The starting design is a nanobody set against a DUF2116 family Zn-ribbon domain-containing protein from Bacteroidota. Every structure and binding effect described here is a computational prediction, not a measurement.

Target: MEKVCKECGDKFAGRSDAKFCSDQCRSSFNNKENGYQSSYVRKINAVLRRNRKILSDLNTAEGTEVTASELGRKGFDFEFFTTTYTTPKGEMYQYCYDQGYIEKEPDVFVLVSMEDYD

Starting nanobody: QVQLVESGGGLVQPGGSLRLSCAASGFTSSIYSMGWYRQAPGKQRELVARFYSNGNTYYADSVKGRFTISGDNAKNTVYLQMNSLKPEDTAVYYCNARELIRGRISTIEDYWGQGTQVTVSS

Modelled complex:
Amino acid sequence: MEKVCKECGDKFAGRSDAKFCSDQCRSSFNNKENGYQSSYVRKINAVLRRNRKILSDLNTAEGTEVTASELGRKGFDFEFFTTTYTTPKGEMYQYCYDQGYIEKEPDVFVLVSMEDYD
Amino acid sequence: QVQLVESGGGLVQPGGSLRLSCAASGFTSSIYSMGWYRQAPGKQRELVARFYSNGNTYYADSVKGRFTISGDNAKNTVYLQMNSLKPEDTAVYYCNARELIRGRISTIEDYWGQGTQVTVSS
């Protein structure tokens, strides 16, 4: 039966389940799809790792406080974190892996960490 | 049992001075900072000054040059010297202490005193 190759768009004769006109087109299609997914995942992982490093480098002493401008100048991205923790009193902490923060006053972020992830 | 013991409030004329003190006890970990907040009638509570265990300080713009915060880390005690007082400094002043609570997930705990009234009026 006549079919259209998913990679190159050429017509080819094949079984009803055939998606590609050749092994070369199938490999090319799969490589592009896998590369796209890997690139997106790598981008998100890079943002999360950068956020973690920024927090860790700034957290030089117990009770370190920073502003949003200080975080932003280092490239911190507030949209990305790995988890949150809300205390029984309703205070919410954001964590990038084992490095976290909480806004205790307007534009005052106190840096915290977890003990178990080293 | 965490306790904050405040002292030094009162009535003073414009241009006068007061010294507040606050001592904290009953903590299981270390206090990393202590500070003073104030709340005037009909207004939100605001940070006035904070003393950090590393010796760093913070002052609100409205009190810079007039107020001095100091502390004794060994005694978990903080002092606020308030000079050149103005009627707009009239408020209830609250001592605050911040403790880093270590655990699987570390958190910051705030503790508050009962407040002491400062009134600046002729």
């Amino acid at each position: 039966m006549e079919k259209v190759c998913k990679e190159c768009g050429d017509k080819f004769a094949g079984r009803s389940d055939a998606k590609f006109c050749s092994d070369q087109c199938r490999s090319s299609f799969n490589n592009k799809e896998n590369g796209y997914q890997s690139s997106y995942v790598r981008k998100i992982n890079a943002v999360l790792r950068r956020n973690r490093k920024i927090l860790s480098d700034l957290n030089t002493a117990e009770g370190t406080e920073v502003t949003a401008s200080e975080l932003g100048r280092k490239g911190f991205d507030f949209e990305f974190f790995t988890t949150t923790y809300t205390t029984p009193k309703g205070e919410m902490y954001q964590y990038c892996y084992d490095q976290g923060y909480i806004e205790k006053e307007p534009d005052v972020f106190v840096l915290v960490s977890m003990e178990d992830y080293d | 049992q965490v306790q904050l013991v405040e002292s030094g409030g009162g009535l003073v004329q414009p241009g006068g001075s007061l010294r507040l003190s606050c001592a904290a006890s009953g903590f299981t970990s270390s206090i990393y900072s202590m500070g003073w907040y104030r709340q005037a009638p009909g207004k939100q509570r605001e940070l006035v000054a904070r003393f950090y265990s590393n010796g760093n300080t913070y002052y609100a713009d409205s009190v810079k040059g007039r107020f001095t915060i100091s502390g004794d880390n060994a005694k978990n005690t903080v002092y606020l010297q308030m000079n050149s007082l103005k009627p707009e400094d009239t408020a209830v002043y609250y001592c605050n202490a911040r403790e880093l609570i270590r655990g699987r997930i570390s958190t910051i705990e705030d503790y508050w005193g009962q407040g002491t009234q400062v009134t600046v009026s002729s």

Residues are numbered sequentially along each chain, not by an antibody scheme. The nanobody's CDR3 loop runs along the target's strands, resting against Y85, Y93, Y95, V110 and V112 and forming backbone hydrogen bonds. Nanobody Y32, Y52, Y37 and R98 face an acidic stretch made of target E62, E65 and E105. Each candidate is built on the best design so far and compared with it.

## Candidate 1: I105Y

What does I105Y in CDR3 do? Predicted affinity is higher. Both side chains lie against target Y85, Y95 and M114, so the gain may come from a flat ring fitting this aromatic patch better. Nanobody R102 also gains a salt bridge to target E115, while nanobody S106 loses its backbone pairing with target S113. Y105 is carried forward.

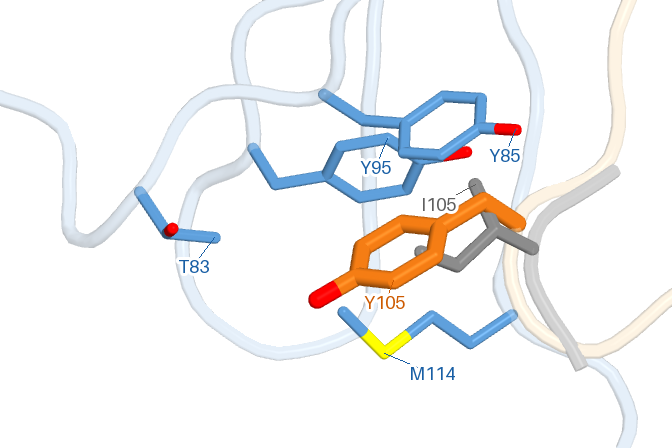
I105Y beside target Y85, Y95 and M114, with the old side chain gray, the new one orange and target residues blue. Each close-up shows one of several predicted models, with close polar atoms joined by dashes; the text goes by what most predictions agree on, which may be fewer bonds.

## Candidate 2: Y105I and S106P

What if CDR3 takes Y105I and S106P together? Predicted affinity decreases sharply. Isoleucine loses touch with target M114. Proline rests against target V112, S113 and M114 but lacks the hydroxyl that bonded to the S113 backbone. Undoing the previous gain probably explains part of the drop, and proline's rigidity may add to it.

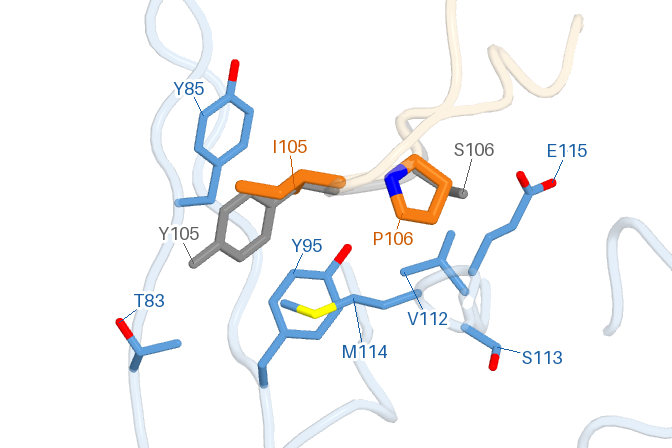
Y105I and S106P near target Y85, Y95, V112, S113 and M114.

## Candidate 3: R98S and D110Y

How do R98S and D110Y, both in CDR3, fare? Predicted affinity is about the same. The nanobody gives up salt bridges from R98 to target E105 and from D110 to target K104, but also sheds like-charge encounters with target K104 and E91. The new tyrosine hydrogen-bonds to target E65 and covers K104, E105 and V110, while nanobody R45 and R50 pick up salt bridges. Gains and losses seem to cancel, and neither substitution is kept.

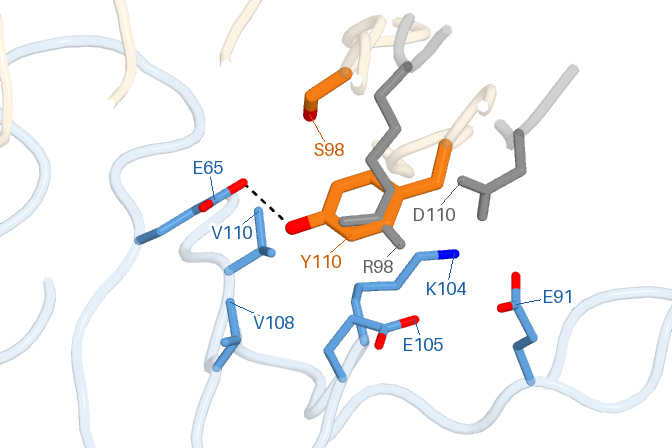
R98S and D110Y among target E65, E91, K104, E105 and V110.

## Candidate 4: Y52W and G103R

What follows from Y52W in CDR2 with G103R in CDR3? The pair is strongly disfavored by the calculation. Tryptophan still touches target E65 but loses tyrosine's hydrogen bond to it. Arginine keeps glycine's backbone bond to target E115 and adds no contact. The lost bond or reduced loop flexibility could be responsible, but the substitutions cannot be separated.

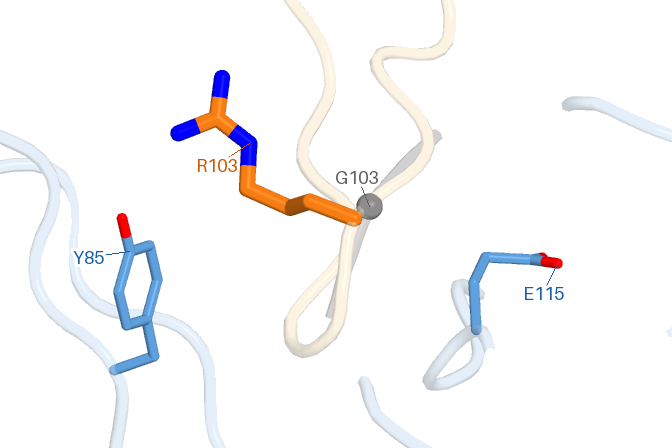
G103R near target Y85 and E115.

## Candidate 5: T107V

Does T107V in CDR3 matter? Predicted affinity is essentially unchanged. Valine, similar in shape to threonine, stays against target Y85 and Y93, though it loses T87. The hydroxyl therefore appears dispensable. With no clear gain, T107 stays.

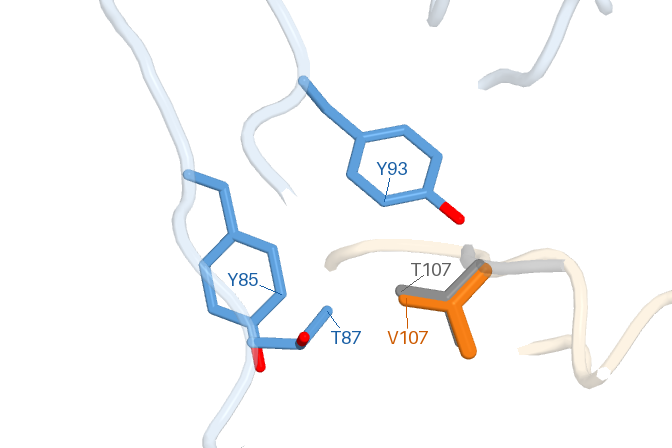
T107V beside target Y85, T87 and Y93.

## Candidate 6: Y32N

What happens with Y32N in CDR1? It is expected to reduce affinity greatly. Tyrosine lies over target E62 and G63, whereas asparagine offers only a hydrogen bond to the E62 backbone. Neighboring bonds to target E65 and E105 also rearrange. A small polar group apparently cannot replace the ring's broad contact.

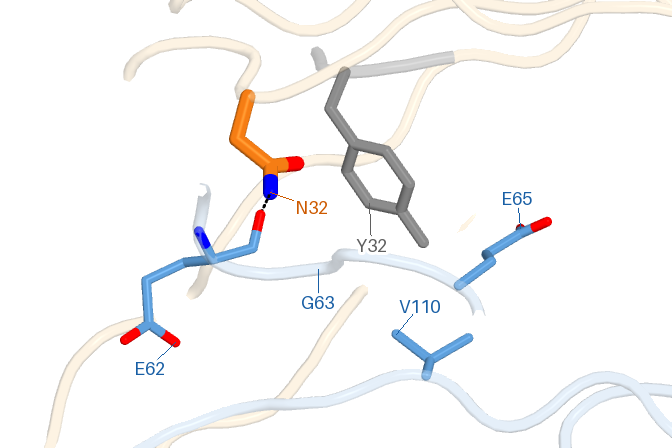
Y32N near target E62, G63 and E65.

## Candidate 7: R98Y and L100F

How does CDR3 respond to R98Y with L100F? Predicted affinity is much lower. Tyrosine remains against target K104 but replaces the salt bridge to target E105 with a neutral hydrogen bond. Phenylalanine keeps leucine's contact with target E62 and adds V112. Lost charge or added bulk could explain the decline.

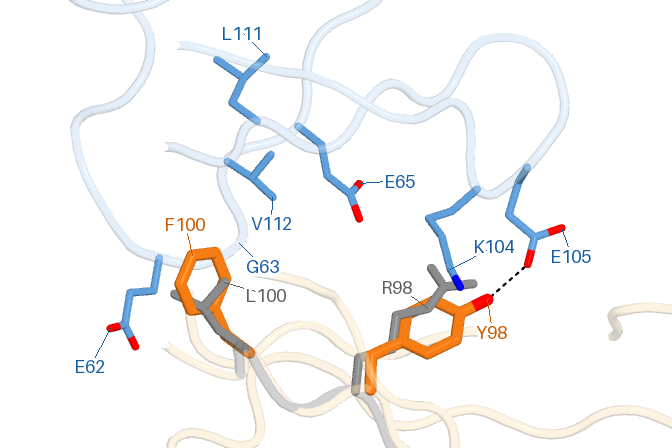
R98Y and L100F near target E62, K104, E105 and V112.

## Candidate 8: Y32K

What about Y32K in CDR1? Predicted affinity falls steeply. Lysine touches target E62 without forming a salt bridge and no longer covers G63. Nanobody R102 also loses its salt bridge to target E62. Together with the asparagine result, this suggests that the ring's shape matters here, even beside acidic residues.

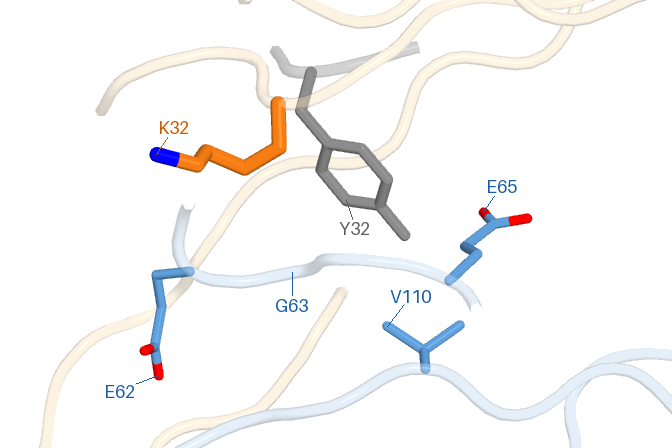
Y32K near target E62, G63 and E65.

## Candidate 9: R98S and G103L

Where do R98S and G103L in CDR3 lead? The calculation heavily disfavors them. No reliable placement of the nanobody emerges, so contacts cannot explain the result. Serine would forfeit the salt bridge to target E105, this time without Y110 alongside, and leucine replaces a glycine whose backbone bonded to target E115. Either could contribute.

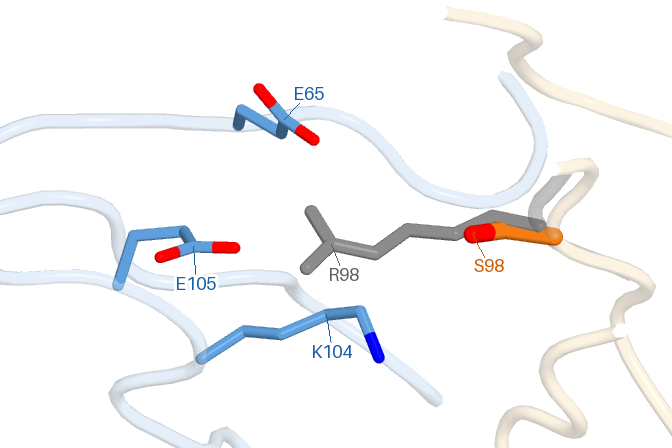
R98S with target E65, K104 and E105.

## Candidate 10: R98Y and R102K

What comes of pairing R98Y with R102K in CDR3? Predicted affinity decreases markedly. The modelled complex is too uncertain for its contacts to be read. The original arginines formed salt bridges, R98 with target E105 and R102 with target E62 and E115. R98Y now appears in two disfavored pairs, which casts suspicion on it without isolating it.

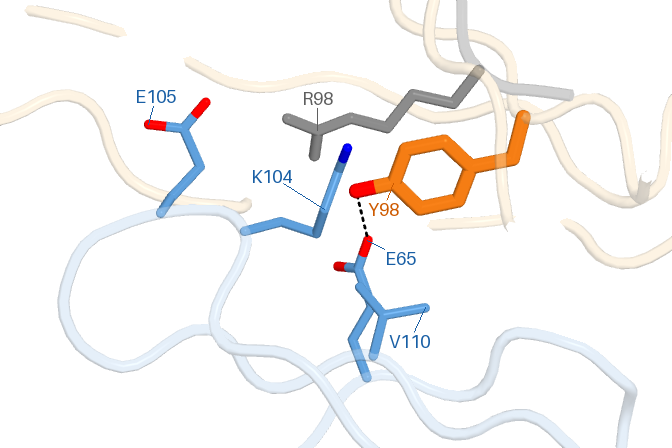
R98Y with target E65, K104, E105 and V110.

## Candidate 11: S30G and R102H

What is the effect of S30G in CDR1 with R102H in CDR3? Predicted affinity holds roughly level. Glycine drops serine's hydrogen bond to target E62. Histidine replaces arginine's salt bridges to target E62 and E115 with hydrogen bonds, and nanobody S106 gains bonds to target S113 and E115. A polar link may suffice at position 102 in this setting. Neither substitution is adopted.

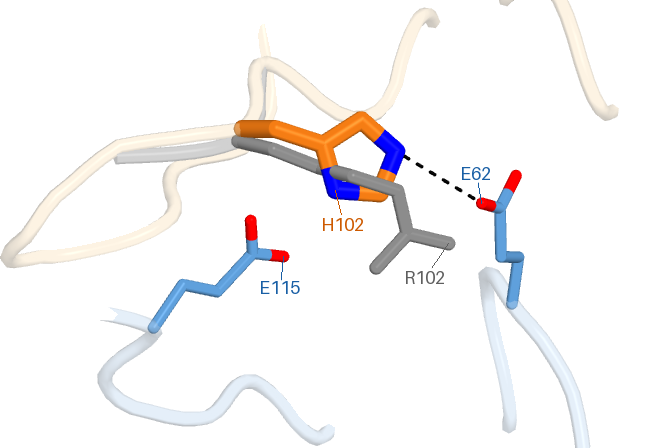
R102H with target E62 and E115.

## Candidate 12: S106L

How does S106L in CDR3 turn out? It is expected to reduce affinity. Leucine makes backbone bonds to target Y95 and S113 and touches E115, but loses the side-chain bond to the S113 backbone. Nanobody G103 also loses its bond to target E115. Proline lacked the same hydroxyl, so a small hydrogen-bonding side chain seems to suit this position.

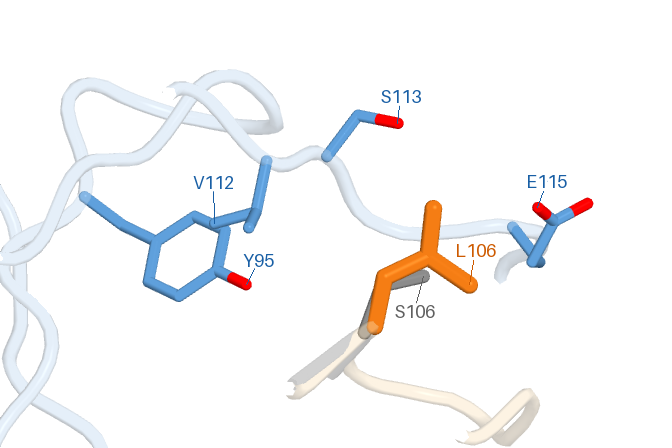
S106L near target Y95, S113 and E115.

## Candidate 13: D110S

Does D110S in CDR3 change anything? Predicted affinity is lower. Serine removes the like-charge encounter with target E91, but also the salt bridge to target K104, and makes no lasting contact of its own. Tyrosine, tolerated here alongside R98S, supplied new contacts. The position thus seems to need a side chain that engages the target.

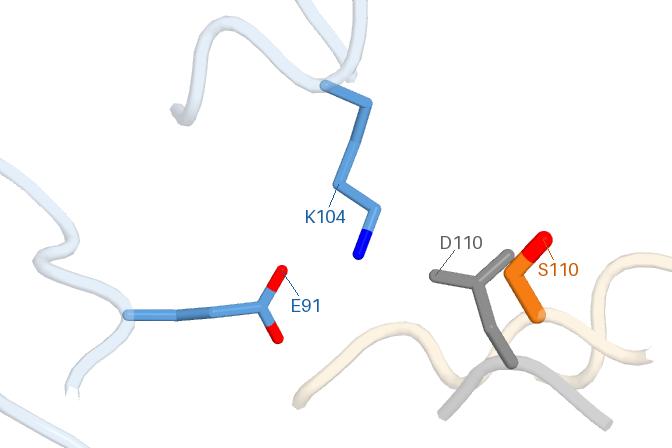
D110S near target E91 and K104.

## Candidate 14: Y52Q and I108V

What results from Y52Q in CDR2 with I108V in CDR3? Predicted affinity increases. Glutamine hydrogen-bonds to the backbone of target E65, and nanobody Y32 and S33 gain bonds to E65 too. Valine keeps the backbone bond to target Y93 and contact with K104 and V110, while letting go of V112. Nanobody S30, L100 and R102 loosen their hold on target E62. The richer bonding around E65 may outweigh these losses, though neither substitution can be credited alone. Both join Y105 in the best design so far.

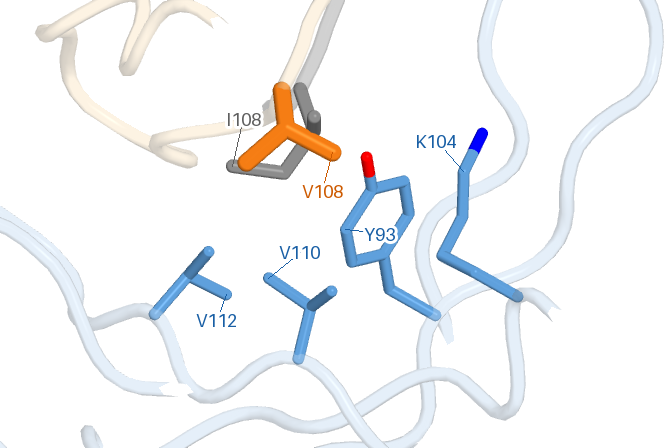
I108V near target Y93, K104, V110 and V112.

## Candidate 15: Y105I

What does Y105I in CDR3 do in this new setting? The calculation disfavors it. Isoleucine still meets target Y85 and Y95 but not M114. In the starting design it reached all of them and still trailed tyrosine, so the ring's fit probably matters beyond that contact. Y105 stays.

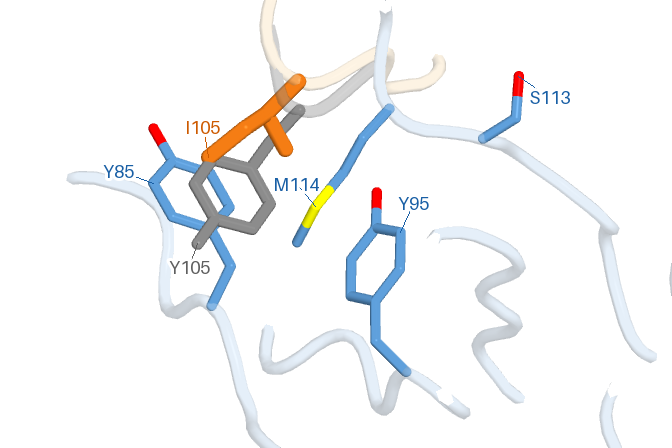
Y105I beside target Y85, Y95 and M114.

## Candidate 16: R102N and T107I

How do R102N and T107I in CDR3 perform? Predicted affinity decreases. Asparagine only grazes target E115, losing arginine's salt bridge there and its bond to the target A61 backbone. Isoleucine keeps contact with target Y85 and Y93 and adds T87. Since histidine maintained polar links from position 102, asparagine's shorter reach is a plausible cause, but isoleucine's bulk is not excluded.

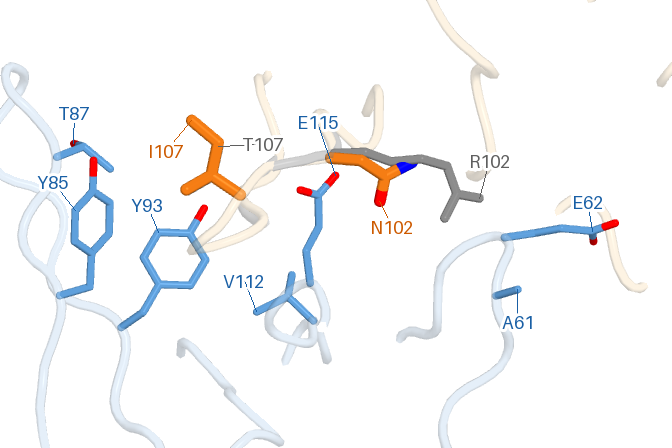
R102N and T107I near target A61, Y85, T87, Y93 and E115.

## Candidate 17: L100P

What happens when CDR3 takes L100P? Predicted affinity goes down. Leucine only brushes target A61, E62, G63 and V112, while proline settles against E62. However, nanobody Y32 loses target E65, and nanobody R102 loses its bond to target A61. Proline may reshape the loop and displace these neighbors.

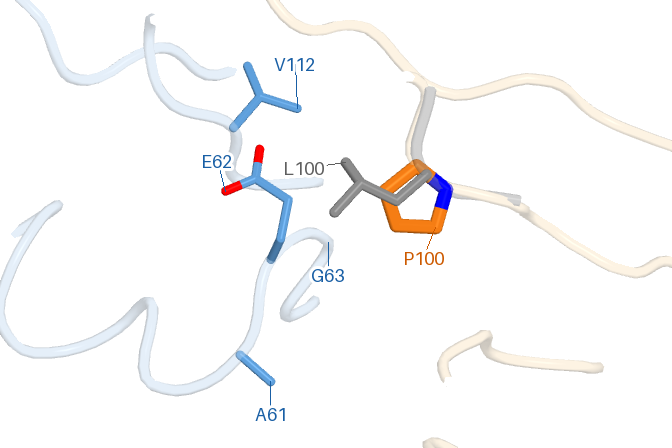
L100P near target A61, E62, G63 and V112.

## What the predictions favor

Candidate 14 is the best overall, carrying Y52Q, I105Y and I108V. Its predicted affinity is much higher than the starting design's, and its interface is modelled with confidence.

Final nanobody: QVQLVESGGGLVQPGGSLRLSCAASGFTSSIYSMGWYRQAPGKQRELVARFQSNGNTYYADSVKGRFTISGDNAKNTVYLQMNSLKPEDTAVYYCNARELIRGRYSTVEDYWGQGTQVTVSS

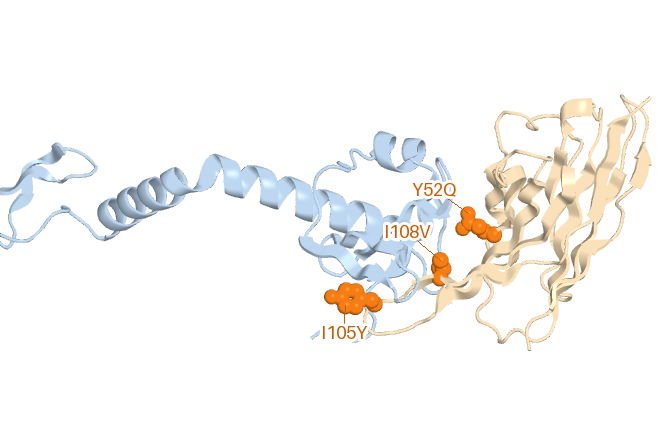
The final complex, with the target pale blue, the nanobody pale orange and side chains that differ from the start shown as orange spheres.

The predictions favor tyrosine at two nanobody positions: 105, against target Y85, Y95 and M114, and 32, over target E62 to E65. Between these regions, CDR3 is held by backbone bonds to target Y93, Y95, S113 and E115. It is best served by serine at 106, threonine or valine at 107, and a compact hydrophobic residue at 108, where valine is favored together with Q52.

The target's charged surface calls for well-placed partners. Nanobody S33, R50 and Q52 surround target E65, R98 bridges E65 and E105, and E109 and D110 pair with target K89 and K104. Position 102 appears to need a polar side chain that reaches target E115.

The calculations argue against asparagine or lysine at 32, isoleucine at 105, leucine at 106, serine at 110 and proline at 100. Proline at 106, tryptophan at 52 and replacements for G103 also warrant caution, as does removing R98 without compensating contacts, though these were examined only in pairs.